The target is shikimate kinase from Alphaproteobacteria.

Target sequence: MNEINLNKELKAKKLFLVGFMATGKTTIGKRISSKLDLPFFDSDREIEFFSNISINDFFEAHGEDKFREIEKKVIFNKIKNNNMNGFVMSLGGGAYLNKSIRQLIDSVGISIWLNGSIDIIYNRIIKSRNERPLTKKFNSKEKLKKLLNERTLYYKKASVKVNIIKASKERMTEIILRKINNHINKKK

Starting binder sequence: DDDDEWNMSDEQFKRALVEDVLEIYAGIIRRARREGDKEKLKEVLSRLRSFIKRNGLEELISLDEFR

Co-folded model of the target and the binder:
């Protein structure tokens, strides 16, 4: 019914998906970008493309602090080079913790927090056994929950909150687009 | 204004980012040498060579600087 109107208004927007690992930011972000006919960026992938260094190697080389410096610069550069365009960007799980990144993102676009329960997140991590730096350090659900709780203090600052439910990717995408549109209409 | 990176020219910003990445490479190489990990060292030097070429830095940076 209102799908065309949703897409028109959102086509000029910069949409930033934030949230913990394994909440589907990249998968959902690609679906949103496809539906809106917007470019899609993944900040972790952009870092790897630019540097030719894997995220794992960054963290193993010791430099969480240095990684966060490079992460900020890569995100800023991508936003600046696309300043006149709409796009969808998924952020690595630690990026939104940075105040400068939050301030820029919320000034130029809309942050959308994909909020996953610890159970959903943990089950996805166990199944995937992805070689992400943070997942290599977590052998227990309790350590993962502690990190999630700490980071949630920052994710909740996002403009739009979406709770991840057990639903199709298409339904989740529809829910997210409706919440973003509602957010835009409240600002008017 | 707390974020000078946003106000940089495109060229200044890319240069700062390249320098940060080169510092990371130096750290990875130093660790691989310290640990005697010859496979990692060969891999990282190959990646660094590609990074240097892609960014047009061949005349400015020698791999010997990372030995």
């Amino acid at each position: 019914m209102n799908e065309i109107n949703l897409n028109k208004e959102l086509k000029a927007k910069k949409l930033f998906l934030v949230g913990f690992m394994a909440t589907g930011k990249t998968t959902i972000g690609k679906r949103i970008s496809s539906k809106l006919d917007l470019p899609f960026f993944d900040s972790d992938r952009e870092i790897e493309f630019f540097s030719n260094i894997s995220i794992n190697d960054f963290f193993e080389a010791h430099g969480e602090d240095k990684f966060r410096e490079i992460e900020k610069k890569v995100i800023f550069n991508k936003i600046k080079n696309n300043n006149m365009n709409g796009f969808v960007m998924s952020l690595g799980g630690g990026a939104y913790l940075n105040k400068s990144i939050r301030q820029l993102i919320d000034s130029v676009g809309i942050s959308i927090w994909l909020n996953g329960s610890i159970d959903i997140i943990y089950n996805r991590i166990i199944k995937s056994r992805n070689e992400r730096p943070l997942t290599k350090k977590f052998n227990s659900k309790e350590k993962l929950k502690k990190l999630l709780n700490e980071r949630t203090l920052y994710y909740k600052k996002a403009s739009v909150k979406v709770n991840i439910i057990k639903a199709s990717k298409e339904r989740m995408t529809e829910i997210i687009l409706r919440k973003i549109n509602n957010h835009i209409n409240k600002k008017k | 204004d707390d974020d000078d990176e946003w106000n940089m020219s495109d060229e200044q910003f890319k240069r700062a980012l390249v320098e940060d990445v080169l510092e990371i490479y130096a750290g990875i190489i130093r660790r691989a040498r310290r640990e005697g990990d010859k496979e990692k060292l060969k891999e990282v030097l190959s990646r660094l060579r590609s990074f240097i070429k892609r960014n047009g830095l061949e005349e400015l940076i020698s791999l010997d600087e990372f030995r």

All structures and binding outcomes here are computed, with each design judged on its predicted interface and not by measurement.

The first design carries S9W+F13D+R47N. The binder's loop residue Ser9 has no steady contact, Phe13 (first helix) lies against target Lys73 and Asn77, and Arg47 (second helix) meets target Asn52. Given these substitutions, the binder is expected to bind about as well as before. Asn47 keeps the packing and backbone hydrogen bond at Asn52. Trp9 takes up Asn77, perhaps offsetting the contacts Asp13 loses. The starting design stays.

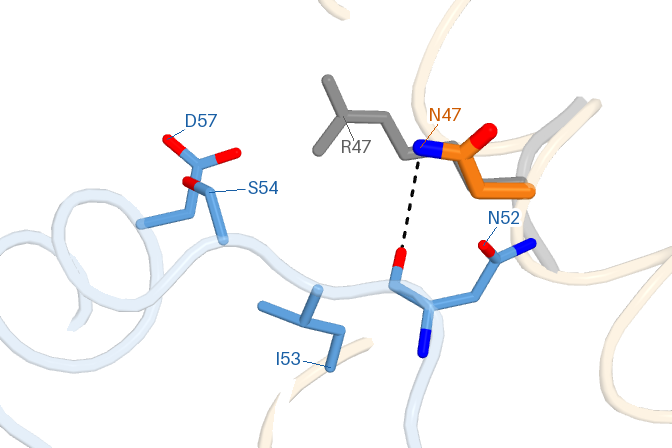
R47N beside target Asn52 and Asp57, with the old side chain gray, the new one orange and target residues blue. Dashes in these pictures mark polar contacts in a single prediction; some don't hold up in repeat predictions, and the text doesn't count them.

Next is E5K+R31L+R47L. Binder Glu5, in the opening loop, forms a salt bridge with target Lys72, Arg31 (first helix) hydrogen-bonds to the target's Glu60 backbone, and Arg47 bonds to Asn52. Looser binding is predicted. Lys5 puts like charges together and both leucines lose hydrogen bonds, any of which could contribute.

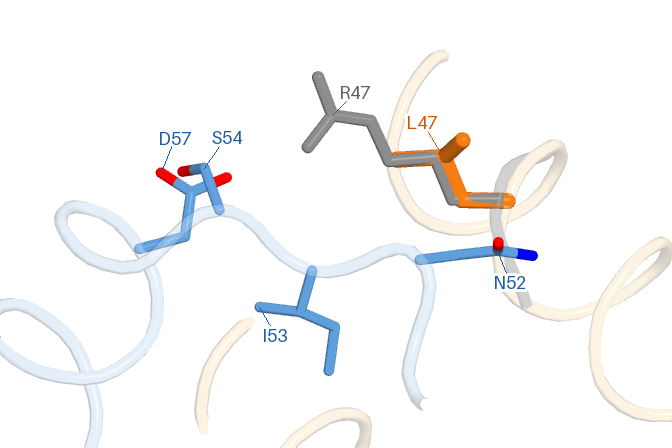
R47L near target Asn52 and Asp57.

In E5S+F13L+L17Y+K40W, binder Glu5 and Lys40 (second helix) start out paired with target Lys72 and Asp57. Phe13 touches target Lys73 and Asn77, while Leu17 (first helix) nestles among Phe50, Ile70, Lys73 and Val74. Predicted affinity worsens greatly. The binder cannot be placed reliably, so crowding by tyrosine is only a guess.

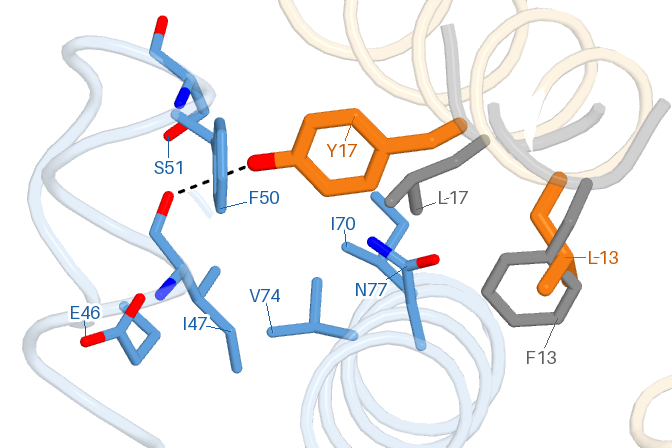
L17Y and F13L near target Phe50, Ile70, Val74 and Asn77.

E5Q+D20E+S50G alters binder Glu5, paired with target Lys72; Asp20 (first helix), paired with Lys66 and Lys73; and Ser50 (second helix), which grazes Asn52. The set is predicted to hinder binding. Glu20 retains both salt bridges, but Gln5 loses its own, and glycine may destabilize the helix.

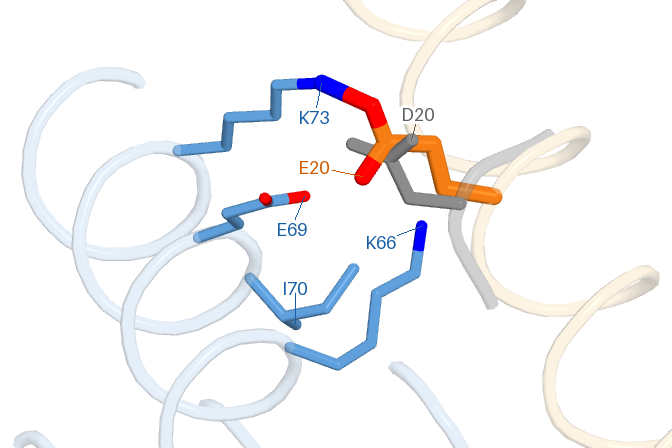
D20E among target Lys66, Glu69, Ile70 and Lys73.

E5W+V18S+N55Q replaces binder Glu5, beside target Lys72 and Lys73, along with Val18 (first helix) and Asn55 (second helix), which only brush target Phe50. This binder is predicted to bind better. Trp5 covers target Phe76, Lys80 and Leu104, partly taking over from binder Trp6, and bonds to Lys80 through the backbone. Gln55 reaches Phe50. Better burial of nonpolar surface may explain the gain, and this becomes the best design so far.

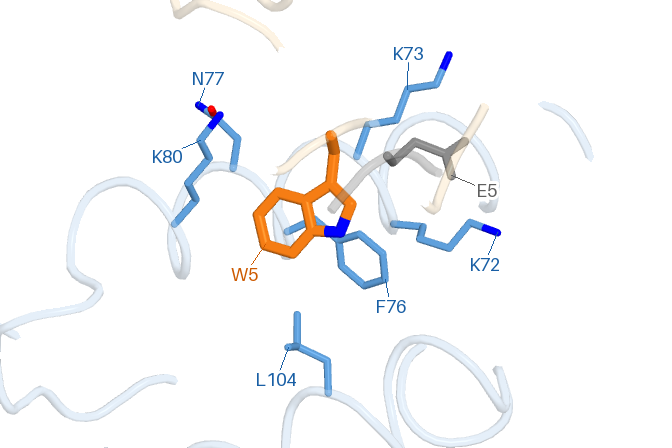
E5W beside target Phe76, Lys80 and Leu104.

On that background comes I24V+Y25W+V44T. In the binder's first helix, Ile24 contacts target Ile53, Phe58, His62, Lys66 and Ile70, and Tyr25 hydrogen-bonds to the Ser51 and Asn52 backbone. Binder Val44 has no steady partner. Binding is expected to hold steady. Val24 keeps most contacts and Trp25 trades its Asn52 bond for packing, apparently a small net change. None is kept.

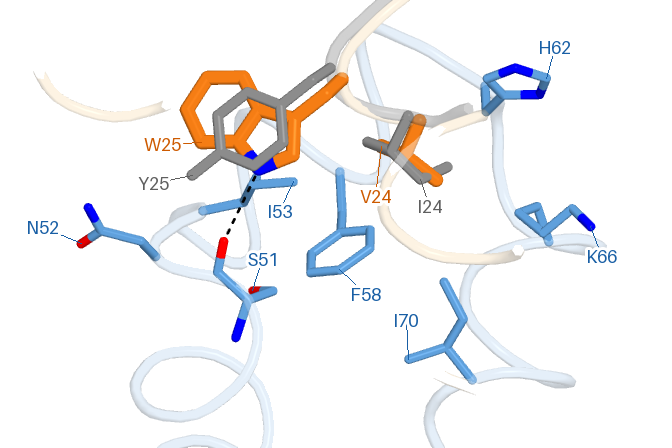
I24V and Y25W near target Ser51, Asn52, Ile53 and Phe58.

M8F+Y25G+I28L+R47T changes binder Met8, backbone-bonded to target Lys80; Tyr25 and Arg47, both bonded to Asn52; and Ile28 (first helix), against Ile53, Asp57 and Ala61. Modelled affinity falls sharply. Phe8 keeps its bond, but Gly25 loses all steady contact, Leu28 leaves Ile53 and Thr47 loses its hydrogen bonds. Releasing the target's Asn52–Ile53 loop probably accounts for much of this.

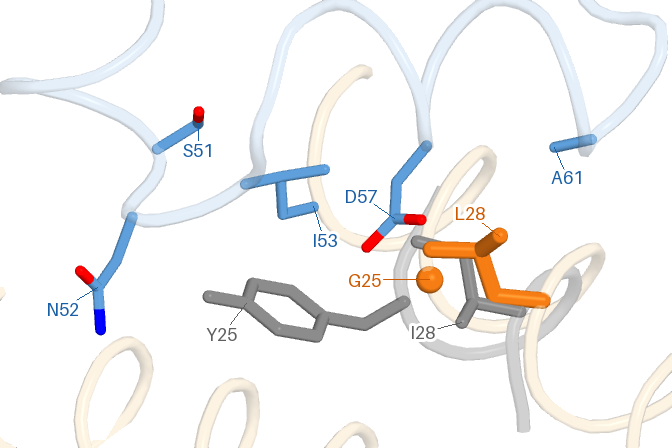
I28L and Y25G beside target Asn52, Ile53 and Ala61.

With L17H+D20E+I28A+K40I, the binder positions involved are Leu17, against target Phe50, Ile70 and Lys73; Asp20, paired with Lys66 and Lys73; Ile28, against Ile53 and Ala61; and Lys40, paired with Asp57. These substitutions are predicted to hinder binding severely. No dependable arrangement emerges, though a polar histidine may suit the hydrophobic surroundings poorly.

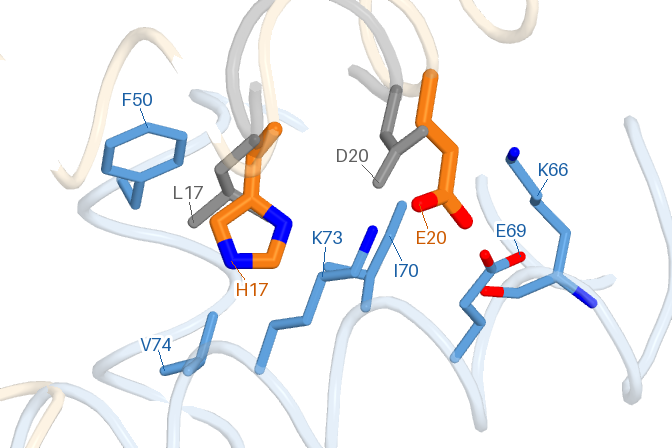
D20E and L17H, overlaid on the earlier design's pose, near target Phe50, Lys66, Ile70 and Lys73.

I24A+F51M+R54Q replaces binder Ile24, on the patch around target Phe58, and two second-helix residues: Phe51, against target Phe50 and Ser51, and Arg54, bonded to the Phe49 backbone. The binder is expected to bind worse. Gln54 preserves that bond, but Ala24 reaches only Phe58 and Met51 leaves Phe50, suggesting a loss of hydrophobic packing.

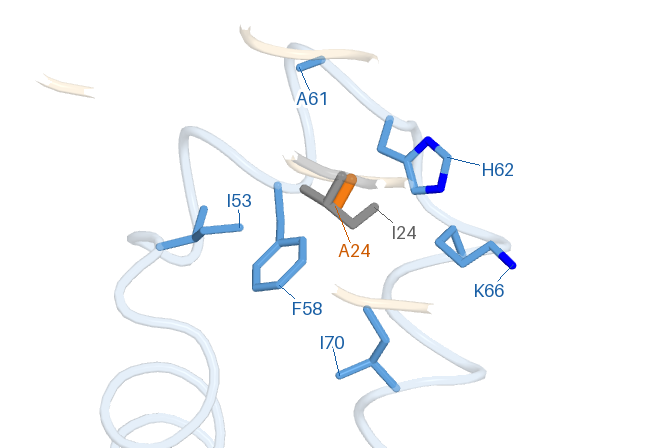
I24A facing target Ile53, Phe58 and Ile70.

L17I+I24V+R54M+I61V involves binder Leu17 and Ile24, on the target's Phe50 and Phe58 patches, Arg54, bonded to target Phe49, and Ile61, a loop residue without steady contact. Tighter binding is predicted. Ile17 gains target Val74, Val24 keeps Ile53, Phe58 and Lys66, and binder Val21 picks up the Ile70 contact both relinquish. Met54 loses the hydrogen bond, but binder Gln55 gains one to the Phe50 backbone. The helices may seat more snugly, although no substitution can be credited alone. This is now the best design so far.

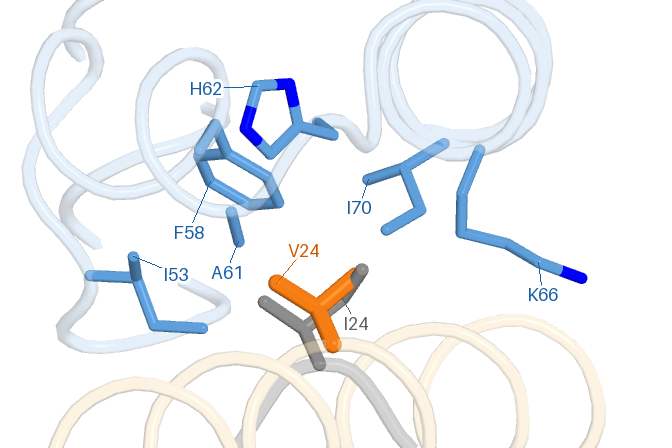
I24V facing target Ile53, Phe58 and Lys66.

In M8I+D10S+E23Q+I28A, binder Met8 starts backbone-bonded to target Lys80, Asp10 skims Asn77 and Asn81, Glu23 (first helix) pairs with Lys66, and Ile28 covers Ile53 and Ala61. Computed affinity worsens. Ile8 keeps its bond and Ser10 adds one to Asn81. However, Gln23 reduces a salt bridge to a hydrogen bond and Ala28 scarcely reaches the target, the likelier costs.

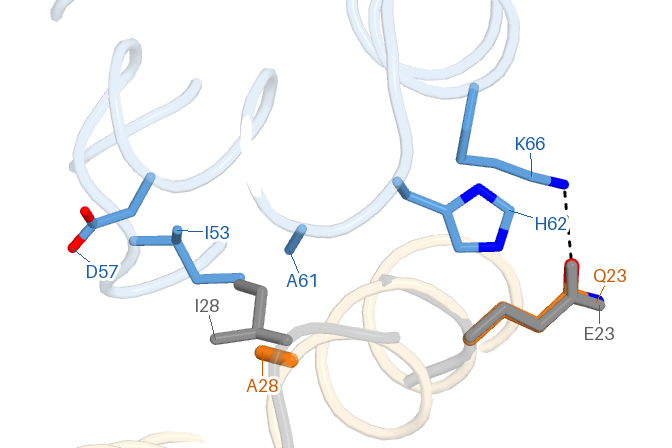
E23Q and I28A near target Ile53, Ala61 and Lys66.

W6E+A16H+Y25W alters binder Trp6, a loop residue holding target Lys80; Ala16 (first helix), just touching Lys73; and Tyr25, bonded to Ser51 and Asn52. The combination is predicted to hinder binding. His16 hydrogen-bonds to Lys73, but Glu6 has no steady contact and Trp25 loses the Asn52 bond. Because Y25W appeared earlier in a neutral design, losing Trp6 is the stronger suspect.

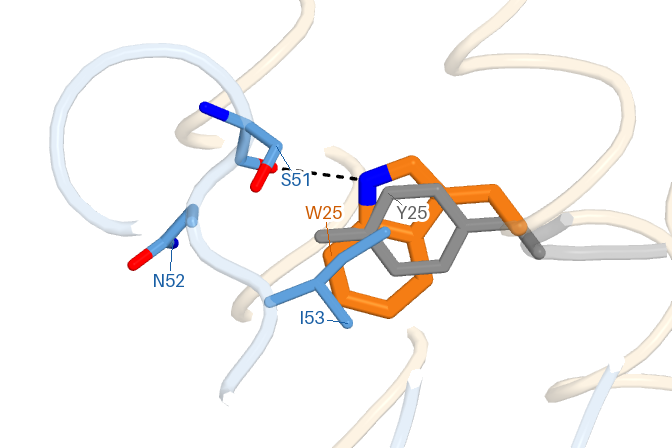
Y25W beside target Ser51, Asn52 and Ile53.

D20G+V21I+Q55N changes binder Asp20, paired with target Lys66 and Lys73; Val21 (first helix), against Phe50, Ser51 and Ile70; and Gln55, bonded to Phe50. This binder is predicted to bind less well. Gly20 forfeits both salt bridges, Ile21 loses Ile70 and the shorter Asn55 hardly reaches Phe50. The losses may add up.

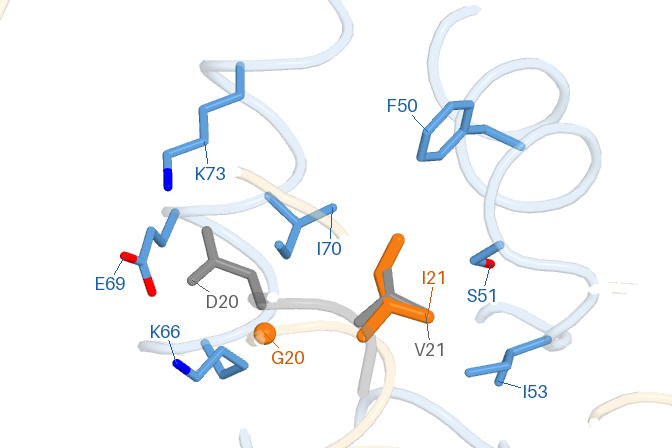
V21I and D20G near target Phe50, Lys66, Ile70 and Lys73.

E23Q+K40P+F51H+Q55E replaces binder Glu23 and Lys40, paired with target Lys66 and Asp57, and Phe51 and Gln55, both against target Phe50. Much looser binding is expected. Both salt bridges disappear, and neither His51 nor Glu55 holds Phe50. Uncovering that ring probably matters, and proline may disturb the second helix.

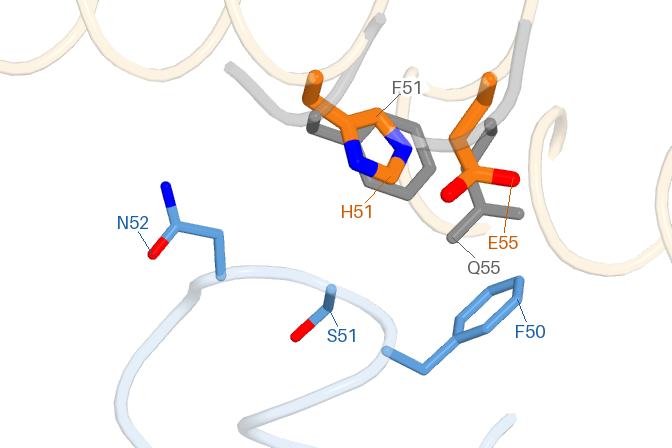
F51H and Q55E near target Phe50, Ser51 and Asn52.

For F13L+S18V+R47F+Q55R, binder Phe13 initially contacts target Lys73, Phe76 and Asn77, Arg47 holds Asn52, and Ser18 and Gln55 border Phe50. Predicted affinity drops steeply. Leu13 loses Phe76 and Phe47 keeps only the backbone bond to Asn52, while Val18 and Arg55 both contact Phe50. These modest changes do not explain so large a drop.

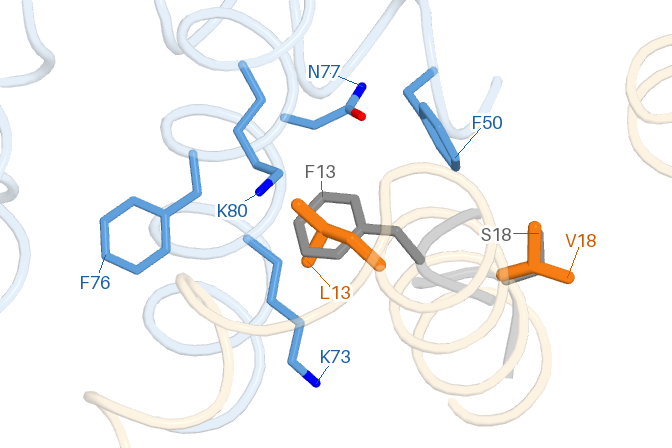
F13L and S18V near target Phe50, Lys73, Phe76 and Asn77.

D10P+A16H+D20G alters the binder's first helix, where Asp10 grazes target Asn77 and Asn81, Ala16 grazes Lys73, and Asp20 pairs with Lys66 and Lys73. The set is predicted to be roughly binding-neutral. Pro10 has no steady contact and Gly20 loses the salt bridges, but His16 bonds to and rests against Lys73, possibly compensating. The best design so far is unchanged.

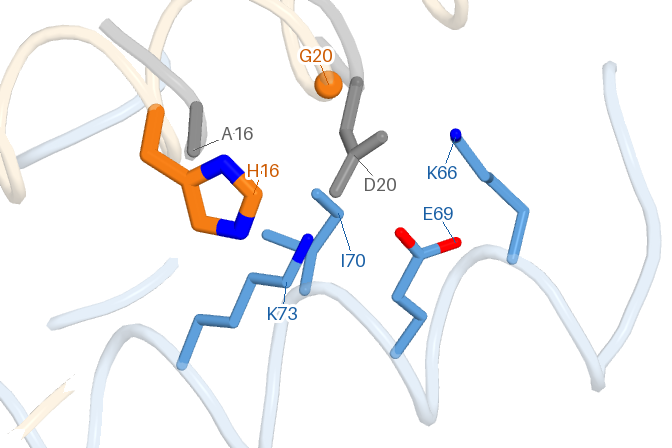
D20G and A16H near target Lys66 and Lys73.

A16L+I17F+R47Y+F51W replaces binder Ala16, near target Lys73; Ile17, against Phe50, Lys73 and Val74; Arg47, on Asn52; and Phe51, against Phe50 and Ser51. The binder is predicted to bind far worse. Leu16 adds little, Tyr47 loses packing at Asn52, and Trp51 swaps packing against Phe50 for a bond to its backbone. Phe17 spreads toward Ser51 and Ile70, while binder Val21 loses Phe50 and Ile70, suggesting crowding.

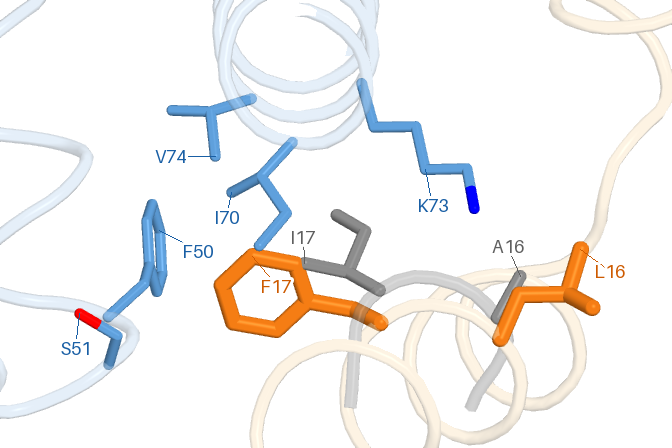
I17F and A16L near target Phe50, Ile70, Lys73 and Val74.

The best design overall combines E5W+V18S+N55Q with L17I+I24V+R54M+I61V. It has a confidently modelled interface and is predicted to bind far better than the starting design.

Final sequence: DDDDWWNMSDEQFKRAISEDVLEVYAGIIRRARREGDKEKLKEVLSRLRSFIKMQGLEELVSLDEFR

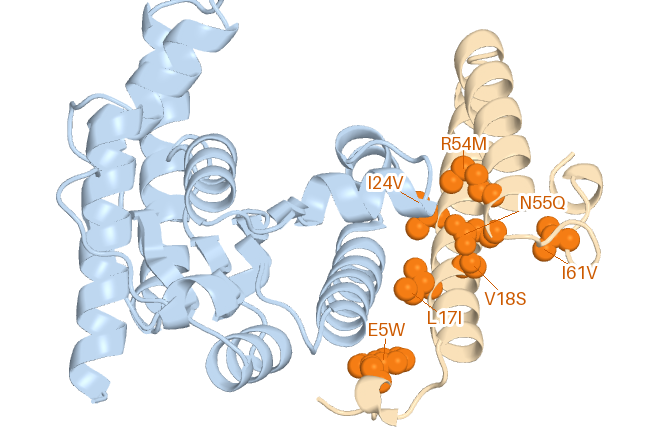
The final complex, with the target pale blue, the binder pale orange and side chains that differ from the start as orange spheres.

Although every substitution was tested alongside others, the predictions favor compact aliphatic side chains at binder positions 17, 21, 24 and 28, covering target Phe50, Ile53, Phe58, Ala61, Ile70 and Val74. Every design with an aromatic ring at 17 or alanine at 24 or 28 fares worse.

Aromatic residues are favored around this core: binder Trp5, Trp6 and Phe13 toward target Phe76 and Lys80, and Phe51 with the polar Gln55 against target Phe50. Binder Tyr25 and Arg47 hold the target's Asn52 loop, where tryptophan at 25 and asparagine at 47 can be tolerated.

At the rim, the predictions favor keeping binder Glu23 opposite target Lys66 and Lys40 opposite Asp57, whereas Asp20 appears replaceable if histidine at 16 engages target Lys73. They disfavor glycine at 25, hydrophobic replacements at 47, charge at 55 and changes that uncover target Phe50.